The target is a sugar-phosphatase from Actinomycetes.

Target sequence: MMGSSPMSQSVEMSAAAVLFDLDGVLVFSSASVHRSWTAWAHSHGIDPVAVLAAASGTRSVDTIRQVAPHLDAEAEATRLEAGQALDTSDVTAGPGAAALLESLAQHEWAIVTSGSEPLARARLRAAGLPEPKVFVTAEQVSAGKPDPAGYLLAAGLLGAPPQRCVVIEDAAAGIAAGRSAGMRVIGLGGGESEHLAEADVVAGACADLEVLREPGRGLIIRTTEGDV

Starting binder sequence: MKKYRYKVPLHVFKGNGEYKDSVIFDTDNEELTEEDLEKILKKVAKKYNLPEEDASFEIYPDAGGDLYGSVSSGNYFIVIKVEEIEKIEE

Predicted complex (target, then binder):
């Protein structure tokens, strides 16, 4: 038995698969994405703060339908995301993302993103991260987050039941999608964040997560949240 | 010499999260100048530990003529709306 000083809180979750959001989780792309949206908002005479708020965790087409329903949302989203795919200079790997992915086998994880396939691949490449075997992008679902369809599709392709999946997310829409899919959700961010309130567990970044393996239990995802 | 104090609301976008915050800015100028806005943005960058050499700073009007400022780096994009800045009593 170890002698006890109080330890930082940690939580363990048993899982068969880990389903990752891309932006804000595996890659940091916020500066680039928000510059692109701010320029778009300016060109259309729309309040950029309202556009950025609507863009959180959702598909570009859904954001445009919300903030500018008079525009051809598909044409605008295609143009916007093509430009974003060419502007990856500020895109980096999230802290601990590479190490966390290295600890998982190909069949144990997937990416579920609101971004288009070309954009998502460009961001993975810019961040130096491995491509998943199961990669669910905006084109593969009829309804985006908070609809659970993307997470359910990823779980099905991995052969994992939803209750054996852990979702890693940083947006309210994605947390809602994971919960609606019947999955447990780890929210990444920090501090007192209303948008993470519905997550089962909150951690700072991928660096605060580790994968353990125990015979007969599959994956164990443990938070390593440190003192602040 | 008289100082003017302003409360500057911040719209903080970190990844897909949105947060509200503010900073206090003091100046000798009764009306905020472009130089004051640049100082505000640098103060914001410092608050969020965004080194100036790694951050982008922009000041721009939108279609309504309202002035905005932004600081961006990594997982952060922080916006101020100049129309929301309030002069406050000491």
């Amino acid at each position: 038995m170890m002698g006890s000083s109080p330890m930082s809180q940690s939580v363990e979750m048993s899982a068969a698969a880990v389903l990752f959001d891309l932006d804000g989780v595996l890659v940091f792309s916020s500066a680039s994405v928000h510059r692109s949206w701010t320029a778009w908002a300016h060109s259309h005479g729309i309040d950029p703060v309202a556009v950025l708020a609507a863009a959180s965790g959702t598909r570009s087409v859904d954001t445009i339908r919300q903030v500018a329903p008079h525009l051809d949302a598909e044409a605008e989203a295609t143009r916007l995301e093509a430009g974003q795919a060419l502007d990856t200079s500020d895109v980096t790997a999230g802290p601990g993302a590479a190490a966390l992915l290295e600890s998982l086998a190909q069949h144990e994880w997937a990416i579920v993103t609101s971004g288009s396939e070309p954009l998502a691949r460009a961001r993975l490449r810019a961040a130096g991260l491995p491509e998943p075997k199961v990669f669910v992008t905006a084109e593969q679902v009829s309804a985006g987050k908070p609809d659970p369809a993307g997470y359910l599709l990823a779980a099905g392709l991995l052969g994992a039941p939803p209750q054996r999946c852990v979702v890693i997310e940083d947006a309210a829409a994605g947390i809602a999608a994971g919960r609606s899919a019947g999955m447990r959700v780890i929210g990444l961010g920090g501090g007192e964040s209303e948008h993470l309130a519905e997550a089962d567990v909150v951690a700072g970044a991928c660096a605060d997560l580790e994968v353990l393996r125990e015979p007969g239990r599959g994956l164990i995802i443990r938070t390593t949240e440190g003192d602040v | 010499m008289k100082k003017y104090r302003y409360k500057v609301p911040l719209h903080v976008f970190k990844g897909n999260g949105e947060y509200k915050d503010s900073v206090i800015f003091d100046t000798d100028n009764e009306e905020l100048t472009e130089e004051d806005l640049e100082k505000i943005l640098k103060k914001v960058a410092k608050k969020y530990n965004l080194p100036e050499e790694d951050a982008s700073f922009e000041i721009y009007p939108d279609a309504g003529g309202d002035l905005y400022g932004s600081v961006s780096s990594g997982n952060y994009f922080i916006v101020i709306k100049v129309e929301e800045i309030e002069k406050i009593e000491e």

All structures and binding effects here are model predictions, and experiments might show something different.

## Round 1

What does Y68E, in the binder's fourth strand, do to the starting design?

Result: It ranks worse. Y68 hydrogen-bonds to target D47 and rests against P48. Glutamate loses both contacts and puts a negative charge near D47, so repulsion is a likely cause. Binder P61 and G74 also lose backbone hydrogen bonds to the target. The starting design remains the running best.

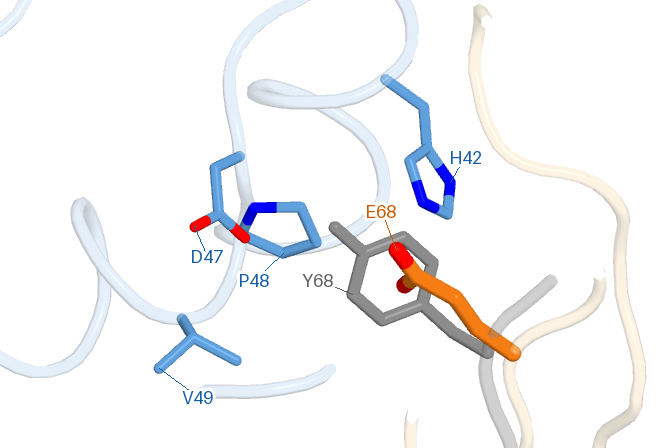
Y68E is shown near target H42, D47, P48 and V49, with the old side chain gray, the new one orange and target residues blue. Each close-up shows one of several predicted models, with close polar atoms joined by dashes; the description keeps to bonds found in a majority of the models.

## Round 2

How does the binder fare with S72F+K81H, in its fourth and fifth strands?

Result: Predicted affinity decreases sharply, and the binder cannot be placed reliably. Originally, S72 sits against target A31, while K81 forms a salt bridge with D47 and touches V49. Phenylalanine may crowd the first site, and the shorter, mostly neutral histidine is a poor substitute at the second. Either could be responsible.

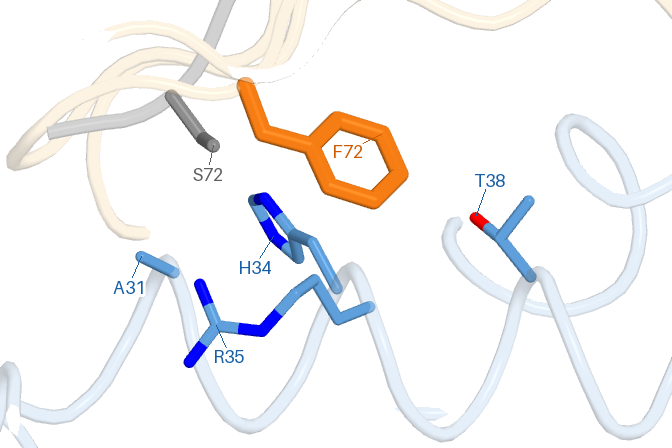
S72F is shown with target A31, H34, R35 and T38.

## Round 3

What follows from S73M+F77N, also in the fourth and fifth strands?

Result: The ranking is essentially unchanged, and neither replacement is kept. Binder position 73 goes from grazing target A31 to making no consistent contact. F77 lies against target H34, R35 and L52; asparagine keeps H34, touches S30 and hydrogen-bonds to its backbone. Binder G74 also shifts its backbone bonding from A31 to S30. The new polar contacts may offset the lost ring.

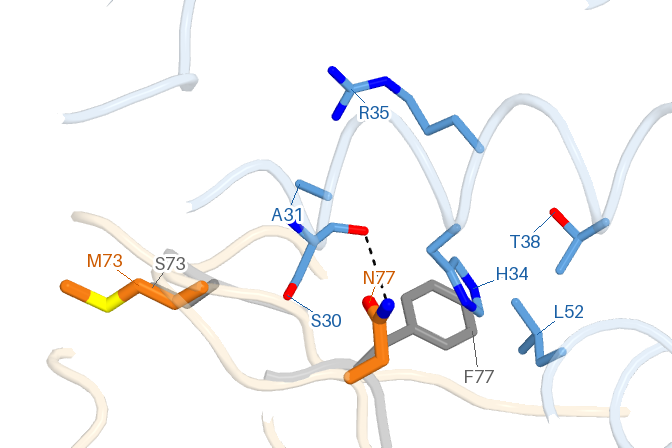
F77N and S73M are shown with target S30, A31, H34, R35 and L52.

## Round 4

Does Y68V+S73D, both in the fourth strand, help or hurt?

Result: The variant is a much poorer predicted binder, with no dependable placement on the target. Valine cannot reproduce the hydrogen bond from Y68 to target D47 and has less reach toward P48. Aspartate adds charge where serine only skims target A31. Losing tyrosine is a plausible cause, as in round 1, but the effects cannot be separated.

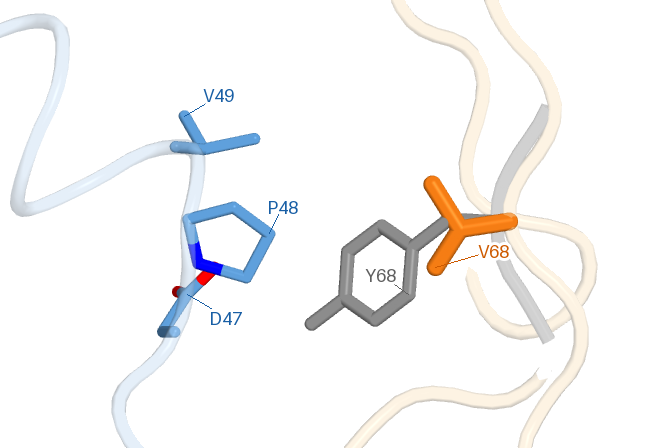
Y68V, laid onto the earlier design's pose, is shown with target D47, P48 and V49.

## Round 5

What happens with F13L+N75D, in the binder's first strand and a loop?

Result: The design ranks far worse, and its position on the target becomes uncertain. In the running best, F13 lies against target H34 and L52, while N75 touches F28 and bonds through its backbone to S30. Leucine may fill the ring's space poorly, or aspartate's charge may be unwelcome beside F28.

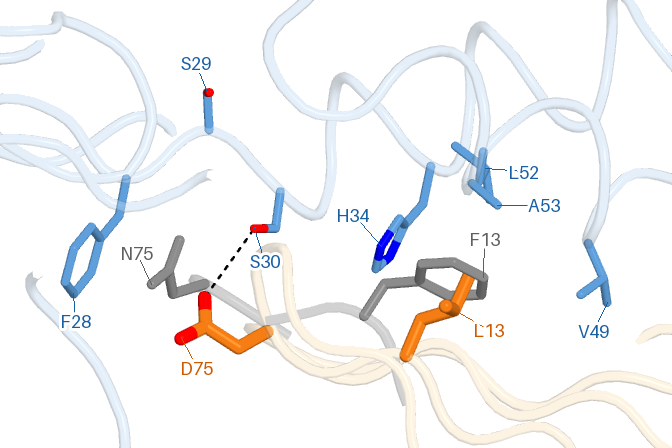
F13L and N75D are shown with target F28, S30, H34 and L52.

## Round 6

How does Y19W+Y68M, in the second and fourth strands, compare with the running best?

Result: Predicted affinity decreases greatly, and no trustworthy complex emerges. Binder Y19 hydrogen-bonds to target S193 and touches H195, and Y68 bonds to D47. Both replacements remove a tyrosine hydroxyl, and tryptophan adds bulk. The result fits a preference for tyrosine at 68, though Y19W may contribute.

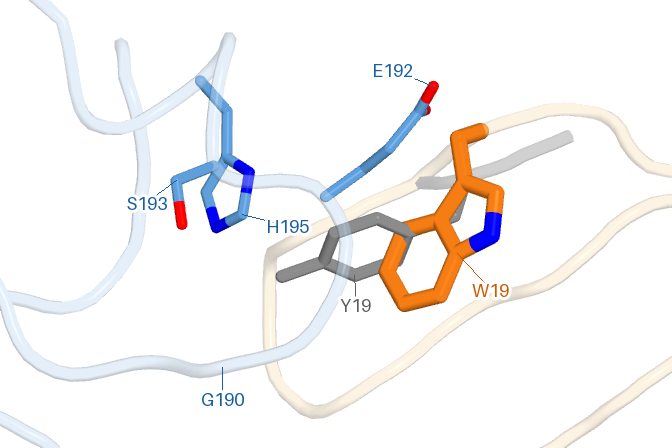
Y19W is shown with target E192, S193 and H195.

## Round 7

What is the effect of N16S+S73L, in a binder loop and the fourth strand?

Result: This is a better predicted binder, and it becomes the running best. N16 reaches into target loops, hydrogen-bonding to the backbone of D23 and G57. Serine gives up those bonds but keeps the ones to target S56 and D170, along with contact with A171. L73, like the serine before it, only brushes A31. A smaller polar residue may fit more easily at 16, but the contacts do not explain the gain, and neither replacement is tested alone.

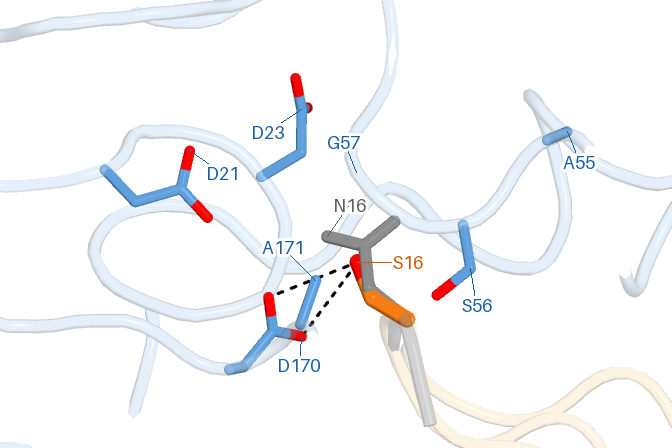
N16S is shown with target D23, S56, G57, D170 and A171.

## Round 8

Where does H11Y+S70D, in the first and fourth strands, leave the design?

Result: Predicted affinity stays about level. Tyrosine at binder position 11 meets target V49 just as histidine does. S70 has no lasting contact, and aspartate there only grazes target T38. Little changes at the interface, and neither replacement is carried forward.

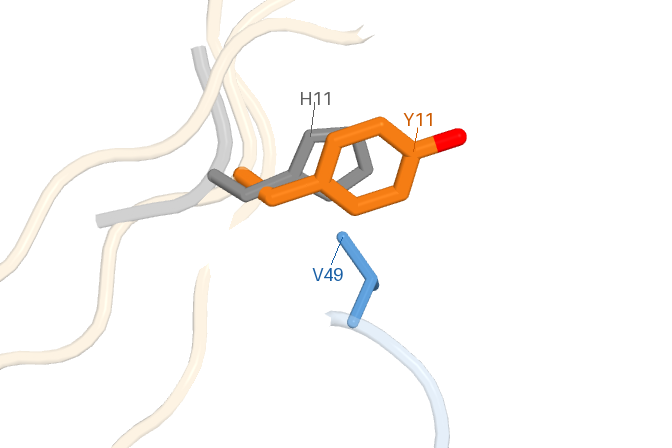
H11Y is shown beside target V49.

## Round 9

What comes of N75F+F77V, in a binder loop and the fifth strand?

Result: The pair ranks worse. F75 still touches target F28 but loses the backbone hydrogen bond to S30. V77 contacts S30 and H34, giving up R35 and L52. Binder F13 also leaves H34, and G74 loses its backbone bond to A31. Unlike asparagine in round 3, valine has no side-chain hydrogen bond to offer in place of the ring, which may account for some of the decline.

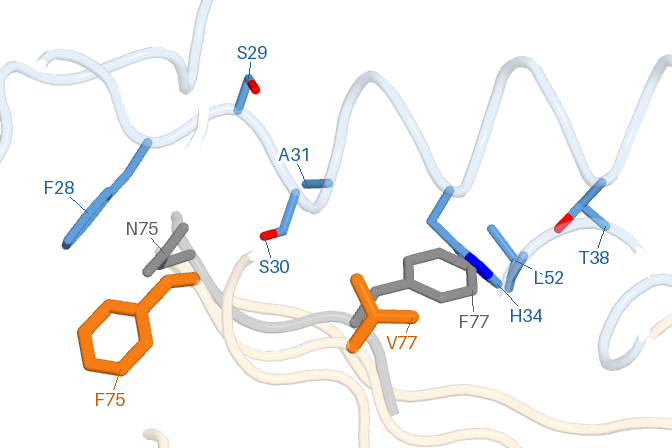
F77V and N75F are shown with target F28, S30, H34 and L52.

## Round 10

What does adding one carbon through V79I, in the fifth strand, do?

Result: Predicted affinity increases, making this the new running best. Valine touches target V49, whereas isoleucine reaches P48. Binder S56 now meets target R35, S72 hydrogen-bonds to R35, and F77 gains contact with T38. The longer hydrophobic side chain appears to seat the sheet better against the target's helices. Binder Y68 loses its bond to D47, so that bond is evidently dispensable here.

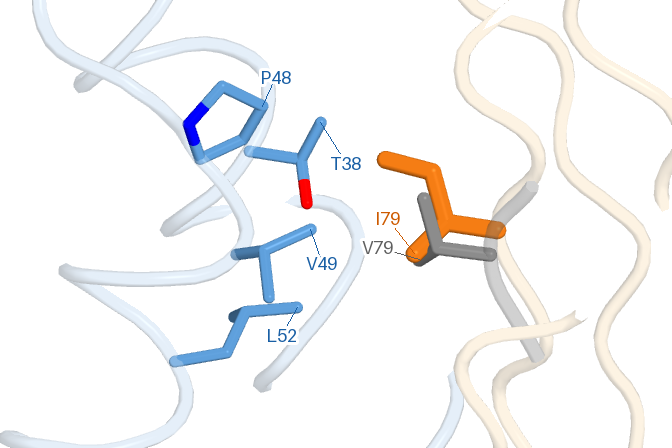
V79I is shown with target T38, P48, V49 and L52.

## Round 11

How does H11Y fare alone, now that I79 is present?

Result: It makes a poorer predicted binder. Either ring touches target V49, but with tyrosine, binder S56 and S72 lose their contacts with R35. Binder I79 gains V49 and E18 gains A53. The larger ring may disturb the fit gained in round 10. Round 8, with S70D alongside, has no such R35 contacts to lose, which could explain its neutral outcome.

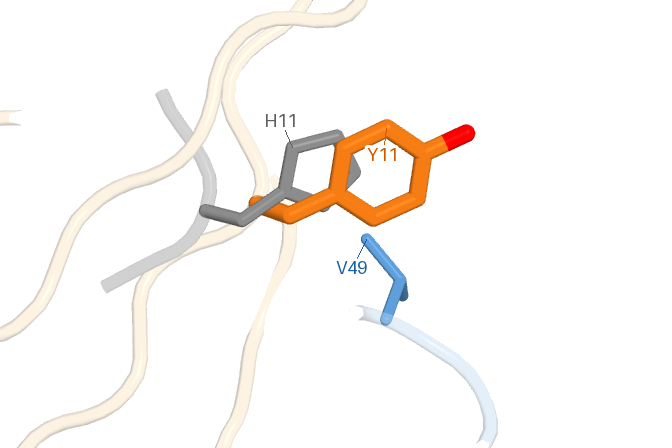
H11Y is shown next to target V49.

## Round 12

What happens with Y19H+S72Y, in the second and fourth strands?

Result: The design ranks much worse. Binder Y19 by now only skims target H195, and histidine makes no stable contact. Y72 keeps serine's contact with A31 and hydrogen bond to R35, and also leans against R35. However, binder G74 loses its backbone bond to A31, S16 its backbone bond to D170, and S56 its contact with R35. The ring may push neighboring segments out of place, though Y19H could share the blame.

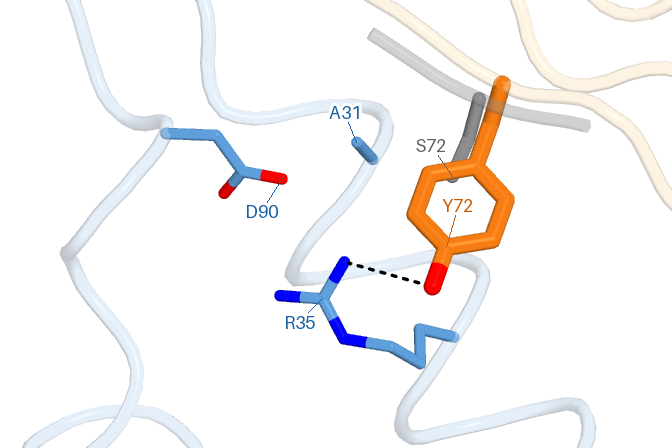
S72Y is shown with target A31, R35 and D90.

## Round 13

Does S72Q+N75I, in the fourth strand and the following loop, change the ranking?

Result: Yes, it ranks worse. Q72 makes only glancing contact with target A31, H34 and R35, losing serine's hydrogen bond. I75 gives up contact with F28 and the backbone bond to S30. Binder F13 also leaves H34, and binder S56 leaves R35. The original small polar residues seem to fit this helix end more closely.

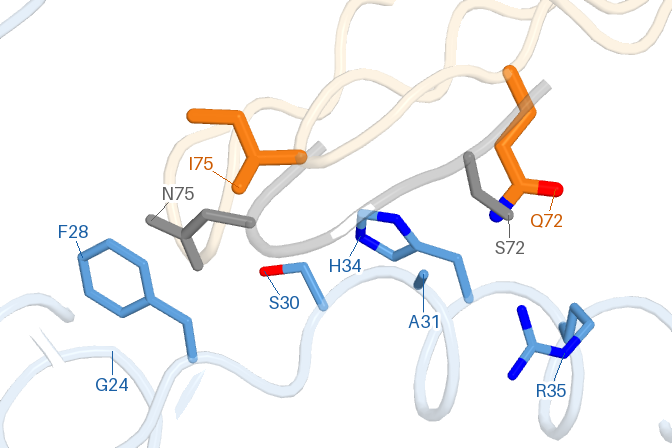
S72Q and N75I are shown with target F28, S30, A31, H34 and R35.

## Round 14

What is the outcome of F13I+G15S, in the first strand and the next loop?

Result: Predicted affinity decreases steeply, and the binder's placement is unresolved. Isoleucine removes the ring lying against target H34 and L52, echoing round 5. G15 lightly contacts S30, H34 and D170, and a side chain there may crowd them or restrict the loop. Both explanations remain open.

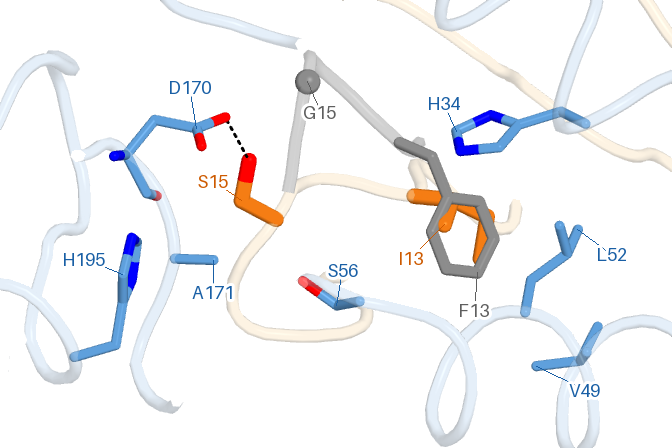
F13I and G15S are shown with target H34, L52, S56 and D170.

## Round 15

How does the binder respond to S72A+G74Q, in the fourth strand and the following loop?

Result: It becomes a far poorer predicted binder. Alanine still touches target A31 but lacks the hydroxyl that bonds to R35. G74 makes backbone hydrogen bonds with target S30 and A31; glutamine keeps only the latter. Binder S56 also loses R35. Both serine's hydroxyl and glycine's flexibility may matter.

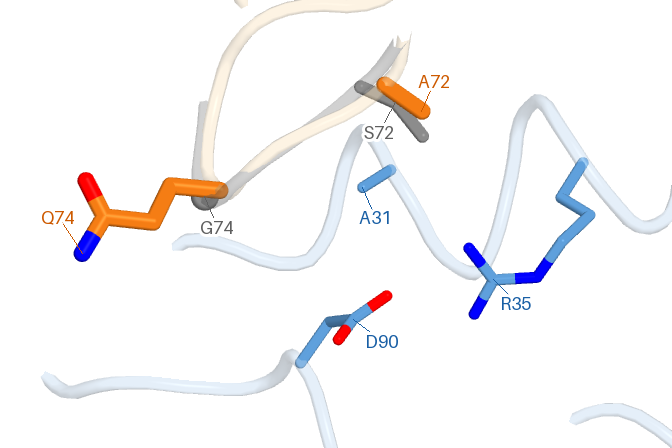
G74Q and S72A are shown with target A31, R35 and D90.

## Round 16

What does Y76W, in the fifth strand, do by itself?

Result: The design ranks about the same, and the running best stands. Tyrosine and tryptophan both just brush target S30 and A31, so the larger ring seems to find little extra surface.

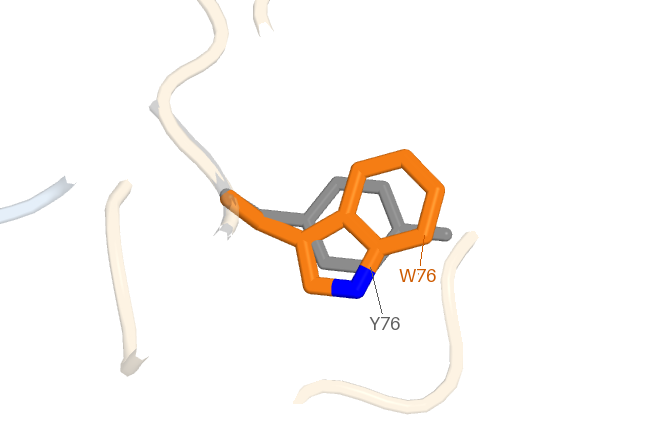
Y76W is shown with no target residue close enough to be drawn.

## Round 17

What about S56I+Y76W, which adds a replacement in the binder's third strand?

Result: Predicted affinity increases, and both replacements enter the running best. Binder I56 lies against target R35, as serine does, but offers more nonpolar surface to the arginine's hydrocarbon stem. W76 only grazes A31. Binder G15 and G74 gain backbone hydrogen bonds to target S30 and D90, respectively. Since Y76W alone is neutral, S56I probably drives the gain, though the two could cooperate.

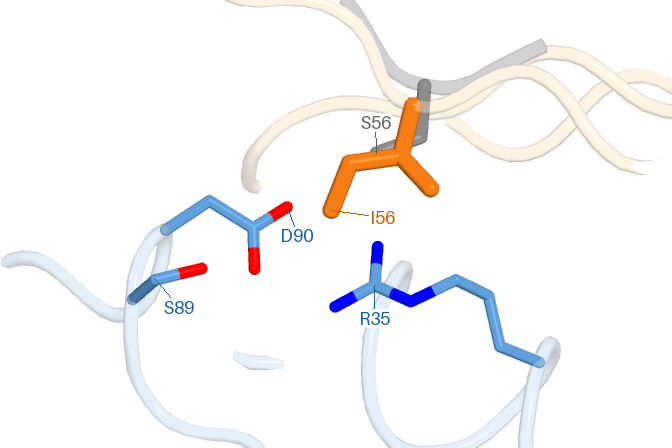
Binder S56I is shown with target R35, S89 and D90.

## Round 18

How does S16L+I56D, in a binder loop and the third strand, turn out?

Result: It ranks far worse and is not kept. L16 touches target S56, D170 and A171 but loses serine's hydrogen bonds. Binder D56 forms a salt bridge with target R35, while S72 loses its bond to that arginine and G15 its bond to S30. The salt bridge does not rescue the pair, perhaps because leucine covers polar groups without bonding to them, or because aspartate draws R35 away from S72.

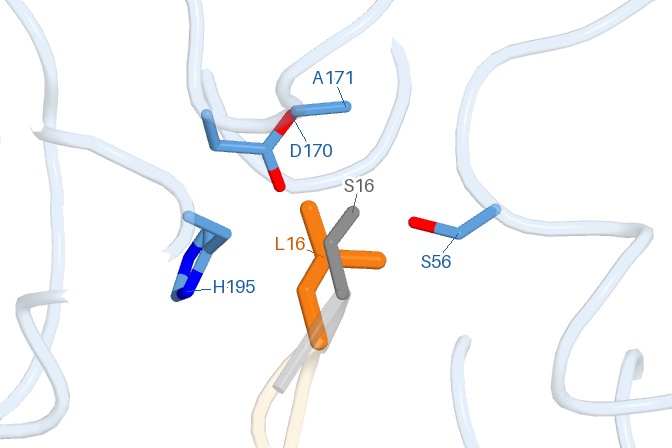
S16L is shown with target S56, D170, A171 and H195.

## What the target wants

The overall best is the round 17 design, which carries N16S+S56I+S73L+Y76W+V79I. It ranks far better than the start, and its interface is predicted with confidence.

Final binder sequence: MKKYRYKVPLHVFKGSGEYKDSVIFDTDNEELTEEDLEKILKKVAKKYNLPEEDAIFEIYPDAGGDLYGSVSLGNWFIIIKVEEIEKIEE

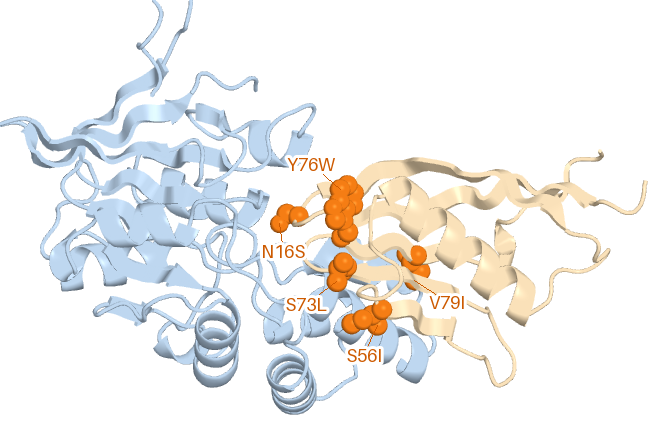
The whole final complex is shown with the target pale blue, the binder pale orange and side chains that differ from the start as orange spheres.

The predictions favor a sheet that lays hydrophobic side chains along the target's helices. Binder F13 and F77 cover target H34 and L52, Y60 meets T38, A39 and H42, and Y68 lies against H42 and P48. Isoleucine suits binder position 79, beside P48, and probably 56, beside R35. At the target's D47 and V49, the design keeps K81 for a salt bridge and H11 for packing.

Small residues are favored where hydrogen bonds form: binder S16 with target S56 and D170, S72 with R35, and G15 and G74 through their backbones with S30, G74 also reaching A31 and D90. Binder N75 stays beside target F28, while positions 73 and 76 contribute little direct contact.

The predictions argue against negative charge near target D47 and against tyrosine at binder position 11 once I79 is present. Less certainly, because these replacements come in pairs, they disfavor removing the rings at 13 and 68, replacing S72, N75 or either glycine, and putting a greasy side chain at 16.